# Antibody Fv variants against the MGS-like domain of carbamoyl phosphate synthase

The starting design was an antibody Fv modelled against the MGS-like domain of the arginine-specific carbamoyl phosphate synthase large chain from Geobacillus stearothermophilus.

Target: PYLQKKANANEVYVIGNIDAELEAEMTAKQLTIVADVPFSDWVKRDTALAVIDLGKEEGEANKRMTALSRQLLVFTERETLKLFLQALDVDHLDVQPIHGWLEKKKQA

Starting design: VH: QVQLVQSGAEVKKPGSSVKVSCKASGYTFTKYVIHWVRQAPGQGLEWIGVIYLFNGIAAYNQKFKGRATITADKSTSTAYMELSSLRSEDTAVYYCARSPGGVSSPSRGFDVWGQGTLVTVSS VL: QIQLTQSPSSLSASVGDRVTITCSASSSIFNMYWYQQKPGKAPKAWIYKTSNLQSGVPSRFSGSGSGTDYTLTISSLQPEDFATYYCQQTHPLPYTFGGGTKVEIK

Predicted structure:
Amino acid sequence: PYLQKKANANEVYVIGNIDAELEAEMTAKQLTIVADVPFSDWVKRDTALAVIDLGKEEGEANKRMTALSRQLLVFTERETLKLFLQALDVDHLDVQPIHGWLEKKKQA
Amino acid sequence: QVQLVQSGAEVKKPGSSVKVSCKASGYTFTKYVIHWVRQAPGQGLEWIGVIYLFNGIAAYNQKFKGRATITADKSTSTAYMELSSLRSEDTAVYYCARSPGGVSSPSRGFDVWGQGTLVTVSS
Amino acid sequence: QIQLTQSPSSLSASVGDRVTITCSASSSIFNMYWYQQKPGKAPKAWIYKTSNLQSGVPSRFSGSGSGTDYTLTISSLQPEDFATYYCQQTHPLPYTFGGGTKVEIK
């Protein structure tokens, strides 16, 4: 339910770096990668979907918590992010309940 | 010397397909992405899609969904864009252009462009 | 999809004039990109991330803006600046371009 907040929510804010494979997958899923802009300017946007911090940067914990308090997704593990991308329906940008879906994918 | 060299001009009939090639040289092909952009005569620029060259994953402007196919051949450092079910409004110069991949180095836009390929669709 | 509206669509100005081209986005974006295109040639990257000049671009060019409103300014127009300028957004997909501003010298 809270992951359905907007049909046009497609922006993912990256703290640090992601590799080219993840970038390609996100772009193919119609996600817009946001970096090098002030977090406070981005996080309140209606189009904000998720924060990605795969390095779990020590000085960035407040950004992760702010994102959670605004009901955005937060990804700190590459494997979890990849499973989310595999489940993402590109035509509607809908997400399934993450916990159930992730457990099925890990067991396949 | 970084360059993108495209295939030559084409004249096509409505309903047919065209495949334009874009050969890259002078840089590490797989470190960048290739975009396709078209420009109808006297008009502005329209983005068609992008391909990541290291793994062949492509993304498209939804306007071209079902008609455009972007592919690449790493062994020849060549990207391709095929547009099917051609109409007269598809008459345009088709450009390939590269941009840096990766989020760690913010995009510098489309920094190198091919020379363009005129595709004319007429009965 | 973000619609970019450039203004004016064309202009005529004298050598030495200050020229300002605007690009308005249909909703807020974070950065604007600008390209210069001369007749019969492919576009050239000109300004990236709103205000950064590409290598080789003369310092008389500048870019600015935020939110929905962005500008490209030429402080003292030169004959070689005679071209069409396009703005572009790369956020969100699909990437979109403005309709262009043709700069002509009187």
């Amino acid at each position: 339910p809270y992951l359905q907040k907007k049909a046009n929510a497609n922006e993912v804010y990256v703290i640090g770096n992601i590799d080219a494979e993840l970038e390609a997958e996100m772009t193919a899923k119609q996600l817009t990668i946001v970096a090098d802009v002030p977090f406070s300017d981005w996080v309140k946007r209606d189009t904000a979907l998720a924060v990605i911090d795969l390095g779990k940067e020590e000085g960035e914990a407040n950004k992760r918590m702010t994102a959670l308090s605004r009901q955005l997704l937060v990804f700190t593990e590459r494997e979890t992010l990849k499973l989310f991308l595999q489940a993402l329906d590109v035509d509607h940008l809908d997400v399934q309940p993450i916990h159930g879906w992730l457990e099925k994918k890990k067991q396949a | 010397q970084v360059q993108l060299v495209q295939s030559g001009a084409e004249v096509k009939k409505p309903g047919s397909s065209v495949k334009v090639s874009c050969k890259a040289s002078g840089y590490t092909f797989t470190k960048y992405v290739i975009h396709w952009v078209r420009q109808a005569p006297g008009q502005g620029l329209e983005w068609i899609g992008v391909i990541y060259l290291f793994n062949g994953i492509a993304a498209y402007n939804q306007k071209f969904k079902g008609r455009a196919t972007i592919t690449a051949d790493k062994s020849t450092s060549t990207a391709y864009m095929e547009l099917s079910s051609l109409r007269s409004e598809d008459t345009a110069v088709y450009y390939c252009a590269r941009s840096p991949g990766g989020v760690s180095s913010p995009s510098r836009g489309f920094d190198v462009w091919g020379q363009g390929t005129l595709v004319t669709v007429s009965s | 999809q973000i619609q970019l509206t450039q203004s004016p669509s064309s202009l005529s100005a004298s050598v030495g004039d200050r020229v300002t081209i605007t690009c308005s986005a249909s909703s807020s974006i974070f950065n604007m990109y600008w390209y210069q295109q001369k007749p019969g040639k492919a576009p050239k990257a000109w300004i990236y991330k709103t205000s950064n000049l590409q290598s080789g671009v003369p310092s008389r060019f500048s870019g600015s803006g935020s939110g929905t409103d962005y500008t490209l300014t030429i402080s003292s127009l030169q004959p070689e600046d005679f071209a069409t300028y396009y703005c572009q957004q790369t956020h969100p997909l699909p990437y979109t371009f403005g309709g262009g501003t043709k700069v002509e010298i009187k």

Binder residues are marked HC (heavy chain) or LC (light chain), and unmarked residues belong to the target. Numbering is sequential along each chain. CDR-H2 lay along the target helix running from A20 to A28, while CDR-H3 reached V14, I18 and E23. CDR-L1 covered a patch around V37, W42 and R45, and CDR-L3 met E11, Q30 and T32.

All structures and binding effects described here, however plausible, were computed rather than measured. Each step was made from, and compared with, the best design up to that point, called the parent sequence.

Step 1. The first replacements were HC F54M + LC S28A + LC F30I + LC T90E. HC F54 had touched A20 and E21, the LC S28 backbone had hydrogen-bonded to R45, and LC F30 had covered V34, V37, D41, W42 and R45. LC T90 had no stable contact. Predicted affinity decreased sharply, and the variant could not be placed reliably. Removing two aromatic rings may have cost too much packing, but no replacement was isolated.

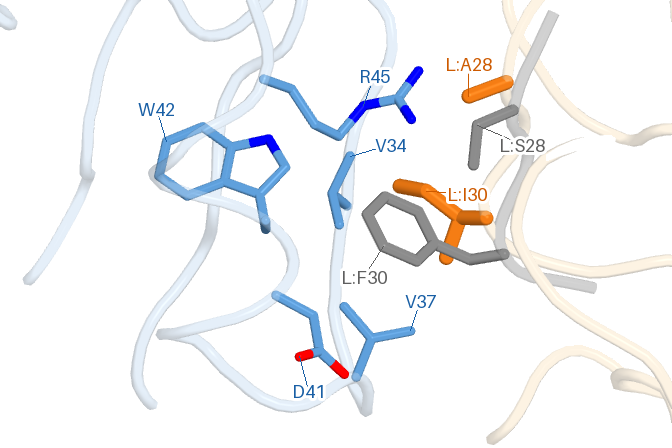
LC F30I and LC S28A near V37, W42 and R45, with old side chains gray, new ones orange and target residues blue. Only one of the repeated predictions is pictured each time, with dashes for its possible hydrogen bonds; the discussion ignores those that don't recur across predictions.

Step 2. HC F54Y added a hydroxyl to the ring resting on A20 and E21. The variant ranked lower. The tyrosine also reached A24, but the binder shifted, losing HC A59 packing on T27 and the backbone hydrogen bonds from HC Y60 to Q30 and LC S28 to R45. Accommodating the hydroxyl probably disturbed the wider fit.

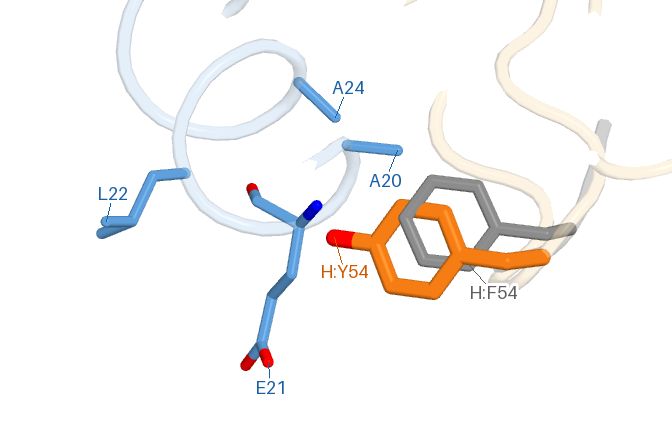
HC F54Y beside A20, E21, L22 and A24.

Step 3. LC L93G removed a leucine that lay against Q30 and bonded to T32 through its backbone. A large decrease in predicted affinity followed, with no well-defined binding mode. Glycine offers no side chain and frees the backbone, so it may have loosened CDR-L3.

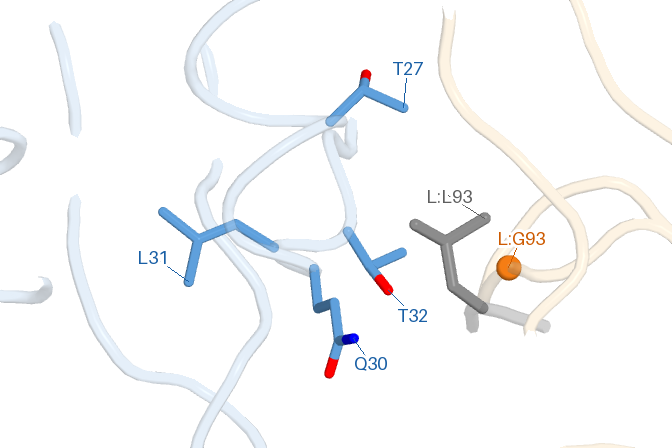
LC L93G with T27, Q30, L31 and T32.

Step 4. HC A58E + LC T90L changed an alanine that grazed A28 and a threonine with no lasting target contact. This variant ranked higher and became the parent sequence. Neither new side chain engaged the target further. Elsewhere, LC S28 gained a hydrogen bond to R45 and LC L93 lost its bond to T32. These contacts did not clearly explain the gain, which may have been indirect.

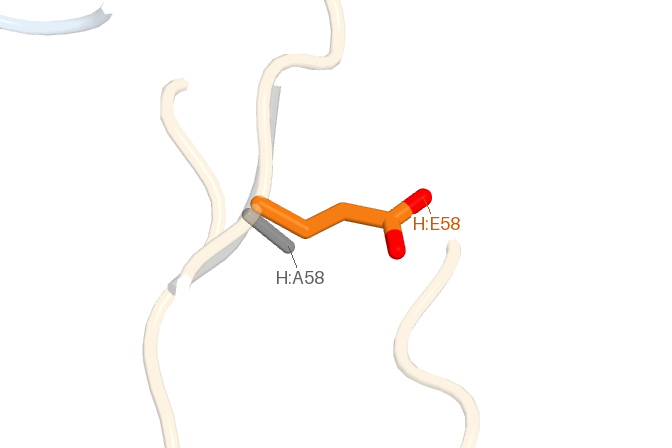
HC A58E, with no target residue close enough to be drawn.

Step 5. HC G101E placed a side chain where glycine had only brushed E23. Predicted affinity increased, and the replacement was carried forward. The glutamate packed against A20 and HC S104 gained a hydrogen bond to N17, although HC V103 lost a backbone bond to E23. Near this acidic helix, the benefit more likely came from packing or a steadier loop than from negative charge.

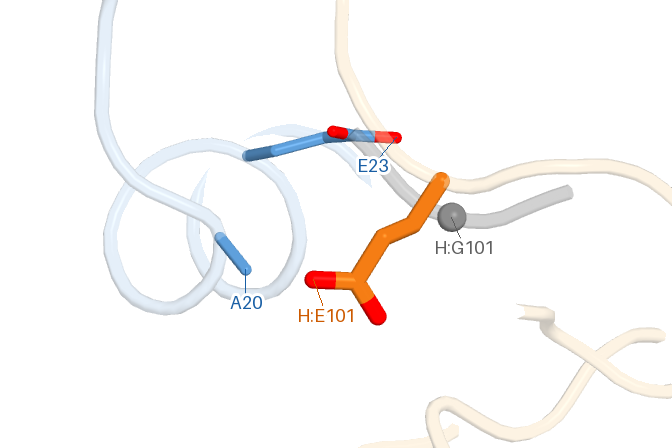
HC G101E beside A20 and E23.

Step 6. HC F54G + HC N55S + HC E58D + LC S28R altered the ring on A20 and E21, an asparagine skimming E21 and A24, a glutamate near A28, and the serine bonded to R45. The ranking was essentially unchanged, and the parent sequence stayed. HC G54 made no stable contact, and LC R28 kept the backbone bond while bringing like charge close to R45. A new salt bridge from LC K49 to D36 may have offset these costs, or the ring may have contributed little.

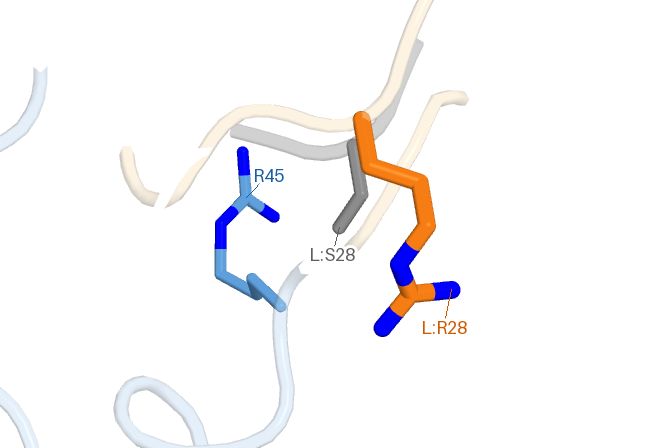
LC S28R next to R45.

Step 7. HC E58A restored alanine where glutamate had made marginal contact with A28. Predicted affinity held about level, so the parent sequence kept HC E58. The alanine was just as peripheral. This suggested that LC T90L had supplied the gain in step 4, perhaps by supporting CDR-L3 from within the antibody.

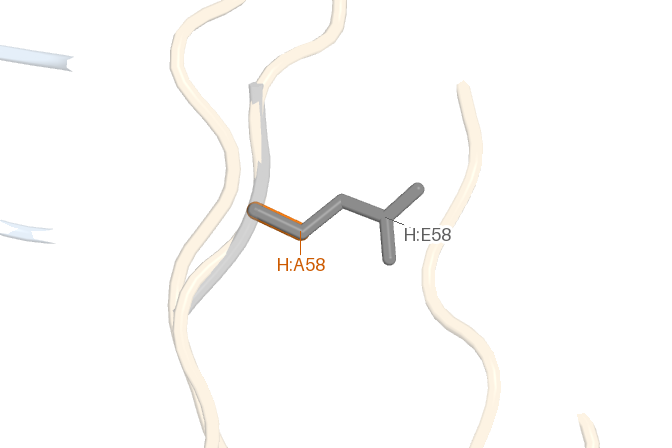
HC E58A, with no target residue within drawing distance.

Step 8. The next variant combined HC V50L + HC E101M + HC G102I + HC S104N. In that order, the old residues had grazed T27, packed against A20, made a backbone bond to E23 and hydrogen-bonded to N17. It ranked higher, and all four replacements entered the parent sequence. HC L50 now pressed on T27, HC M101 stayed on A20, and HC I102 kept the backbone bond while adding packing on E23 and I33. HC N104 lost contact with N17. Nearby, HC F54 reached A24, and HC V103 exchanged I33 for D19 and A20. Fuller nonpolar coverage of the helix was a likely cause, though no single replacement could be credited.

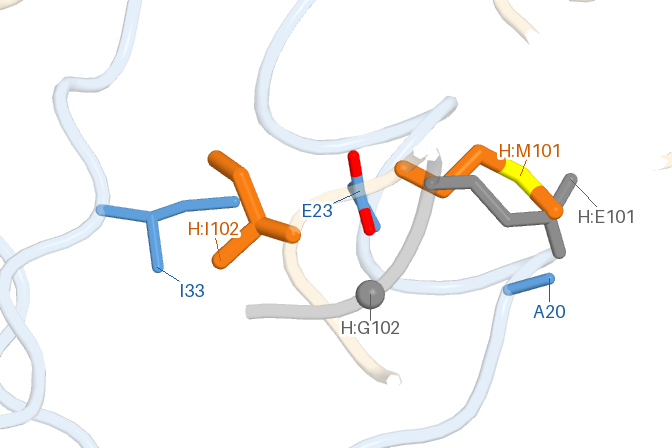
HC G102I and HC E101M with A20, E23 and I33.

Step 9. LC F30S put a small polar residue in place of the ring spanning V34, V37, D41, W42 and R45. Predicted affinity decreased steeply. Serine only skimmed V37 and R45, and LC S28 lost its hydrogen bonds to R45. The ring probably both buried this largely nonpolar patch and held the arginine in position.

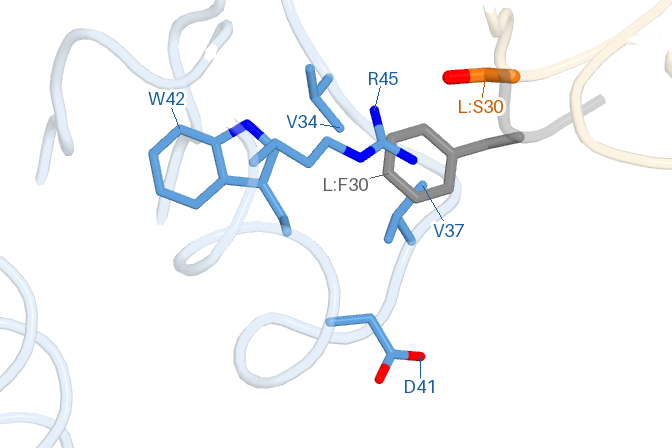
LC F30S facing V34, V37, D41, W42 and R45.

Step 10. HC L50V + HC I102G + LC H91Y + LC P92S reverted the residues packing on T27, E23 and I33 and changed two in CDR-L3. LC H91 had bonded to E11 and rested on T32, while LC P92 had brushed N10 and T32. The variant ranked about the same and was not retained. Both reverted positions lost packing, whereas LC Y91 kept the E11 bond and extended to V34 and R45, and LC S92 settled against T32. Light-chain gains may have balanced heavy-chain losses.

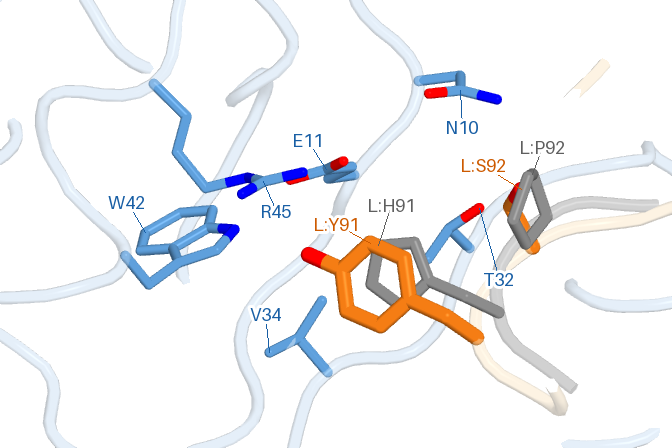
LC H91Y and LC P92S near E11, T32, V34 and R45.

Step 11. HC Y52K + LC S28R introduced two positive charges. HC Y52 had hydrogen-bonded to E23 and T27 while packing on both and on A24, and LC S28 had bonded to R45. The result ranked far lower and had no dependable pose. Since LC S28R had been tolerated within step 6, loss of the tyrosine was the likelier cause, despite lysine's charge complementing E23.

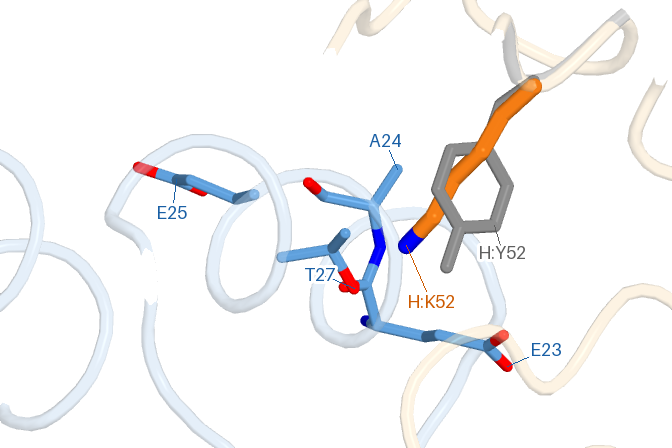
HC Y52K laid onto the parent's pose, beside E23, A24, E25 and T27.

Step 12. HC Y52I + HC F54W + HC I102K + LC I29W changed three residues that together covered A20, E21, E23, A24, T27 and I33, plus one that grazed R45. Predicted affinity decreased greatly, and the binder's position was uncertain. Reshaping so much of the helix-facing surface probably spoiled the fit, but the individual effects could not be separated.

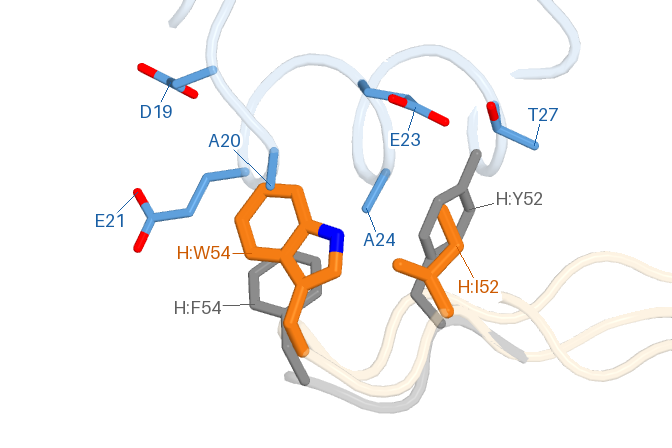
HC F54W and HC Y52I overlaid on the parent's pose, near A20, E21, E23, A24 and T27.

Step 13. HC Y52F + HC N55L + HC M101N + HC I102H removed the hydroxyl from the tyrosine bonded to E23 and T27. The other old residues had, respectively, brushed A24, packed on A20, and contacted E23 and I33. This combination ranked much lower, and no trustworthy complex emerged. Lost hydrogen bonds and a more polar CDR-H3 could both have contributed.

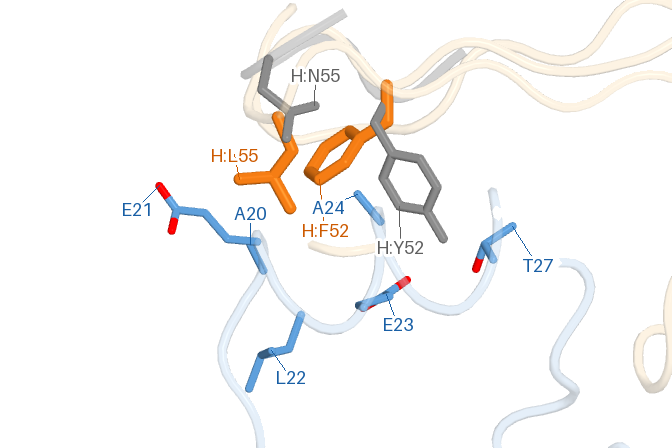
HC Y52F and HC N55L placed on the parent's pose, with A20, E21, E23, A24 and T27.

Step 14. HC L50T + HC Y52M replaced the leucine on T27 and the tyrosine on E23, A24 and T27. Predicted affinity decreased by a wide margin, and the new contacts could not be assigned. Flexible methionine presumably could not stand in for a rigid ring and its hydroxyl, and the shorter threonine may have added to the loss.

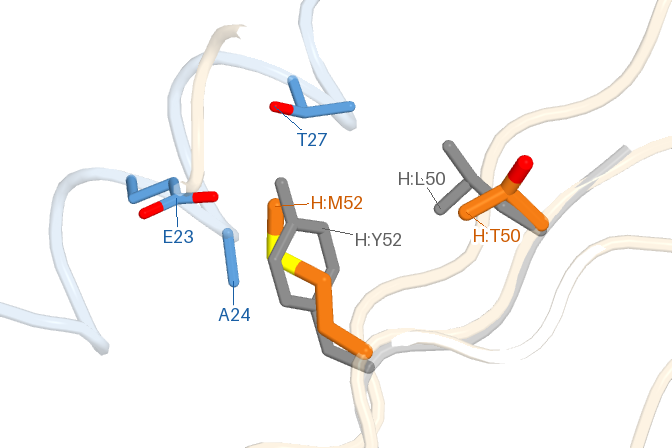
HC Y52M and HC L50T superimposed on the parent's pose, beside E23, A24 and T27.

Step 15. HC Y52W alone enlarged the aromatic residue that bonded to E23 and T27 and lay over A24. The variant ranked far lower. Tryptophan still touched A24 and T27 but made neither hydrogen bond. The binder moved, drawing HC L50 off T27 and HC F54 off A20 and E21. An aromatic ring was apparently not enough without tyrosine's size and hydroxyl.

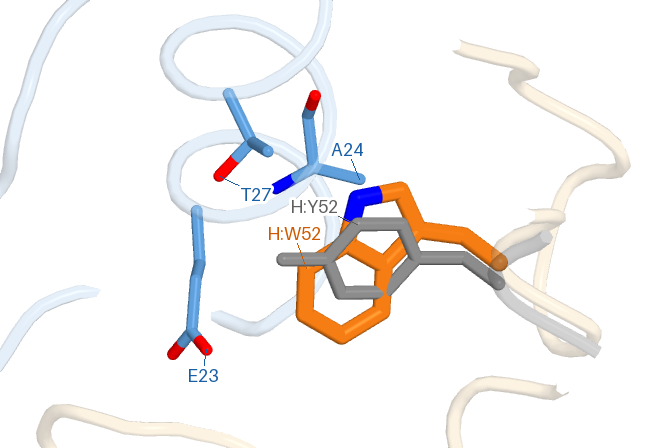
HC Y52W with E23, A24 and T27.

Step 16. LC L93I changed the branching of a side chain that by then packed on T27 and Q30. Predicted affinity hardly moved, and the parent sequence was kept. Isoleucine only grazed T27, while LC H91 gained packing on E11 and LC F30 lost V34. Set beside step 3, this suggested that bulk supporting the loop mattered more than leucine's exact contacts.

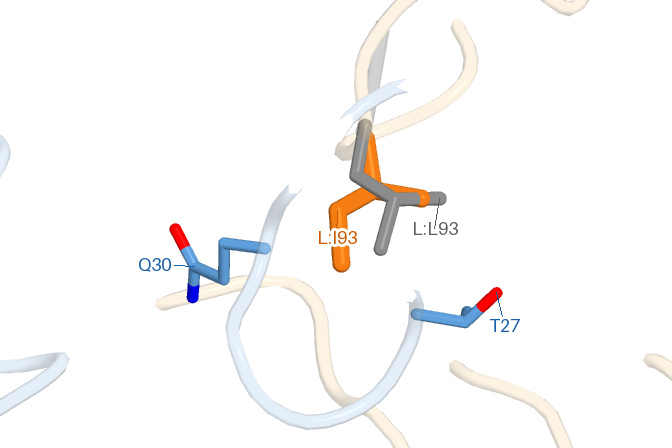
LC L93I near T27 and Q30.

Step 17. HC Y52F + HC V103I + LC F30Y + LC P92G altered the tyrosine bonded to E23 and T27, the valine on I18, D19 and A20, the ring over the W42 patch, and the proline near N10 and T32. The variant ranked lower. HC F52 kept its packing without the hydrogen bonds, and HC L50 left T27. LC Y30 bonded to R45 but lost D41 and W42. HC I103 added packing on E23, and LC G92 skimmed T32. The two aromatic changes were plausible causes, though neither was isolated.

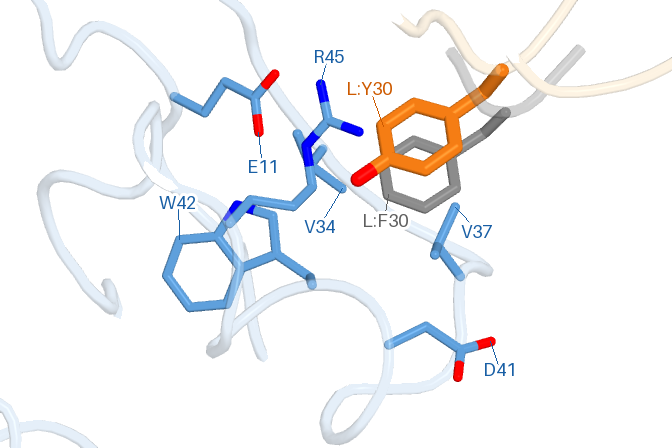
LC F30Y among E11, V34, V37, D41, W42 and R45.

Step 18. HC Y52W + HC F54D replaced the two rings covering A20, E21, E23, A24 and T27. The decrease in predicted affinity was large, and the model gave no reliable placement. HC Y52W alone had already been very costly, so any further penalty from an aspartate near E21 remained uncertain.

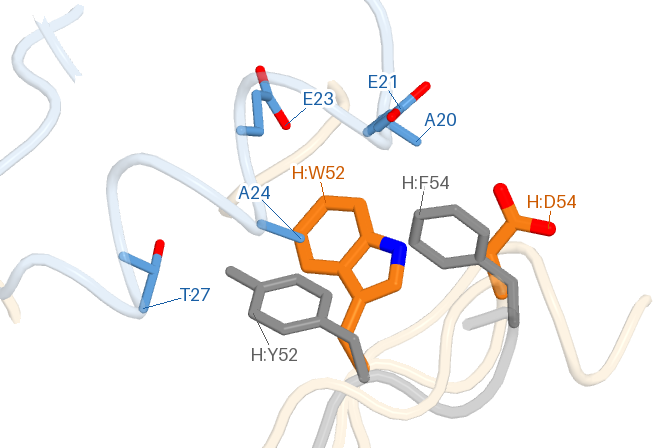
HC Y52W and HC F54D beside A20, E21, E23, A24 and T27.

The best design overall was the variant from step 8, which ranked far higher than the start. It carried HC V50L + HC A58E + HC G101M + HC G102I + HC S104N + LC T90L, and its interface was predicted with confidence.

Final design: VH: QVQLVQSGAEVKKPGSSVKVSCKASGYTFTKYVIHWVRQAPGQGLEWIGLIYLFNGIEAYNQKFKGRATITADKSTSTAYMELSSLRSEDTAVYYCARSPMIVNSPSRGFDVWGQGTLVTVSS VL: QIQLTQSPSSLSASVGDRVTITCSASSSIFNMYWYQQKPGKAPKAWIYKTSNLQSGVPSRFSGSGSGTDYTLTISSLQPEDFATYYCQQLHPLPYTFGGGTKVEIK

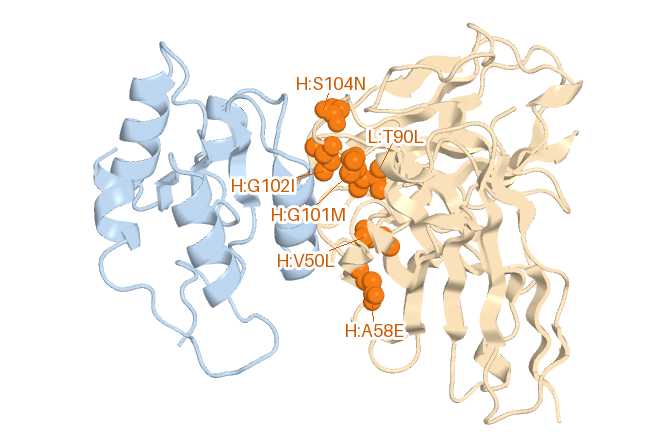
The final complex, with the target pale blue, the binder pale orange and side chains that differ from the start as orange spheres.

For this target, the predictions favored two aromatic anchors: tyrosine at HC 52, packing on the helix and hydrogen-bonding to E23 and T27, and phenylalanine at LC 30, covering the patch around V37, W42 and R45. Around the helix they favored, as a group, nonpolar side chains at HC 50 and HC 101 to 103, with CDR-H3 backbone bonds to E23. In CDR-L3, either leucine or isoleucine suited LC 93, histidine or tyrosine at LC 91 could bond to E11, and leucine at LC 90 probably helped indirectly. The choice between alanine and glutamate at HC 58 mattered little.

The predictions disfavored serine at LC 30, glycine at LC 93 and tyrosine at HC 54, although the ring at HC 54 was dispensable in one combination. They also disfavored every variant that replaced HC Y52, whether with another aromatic, an aliphatic or a positively charged side chain.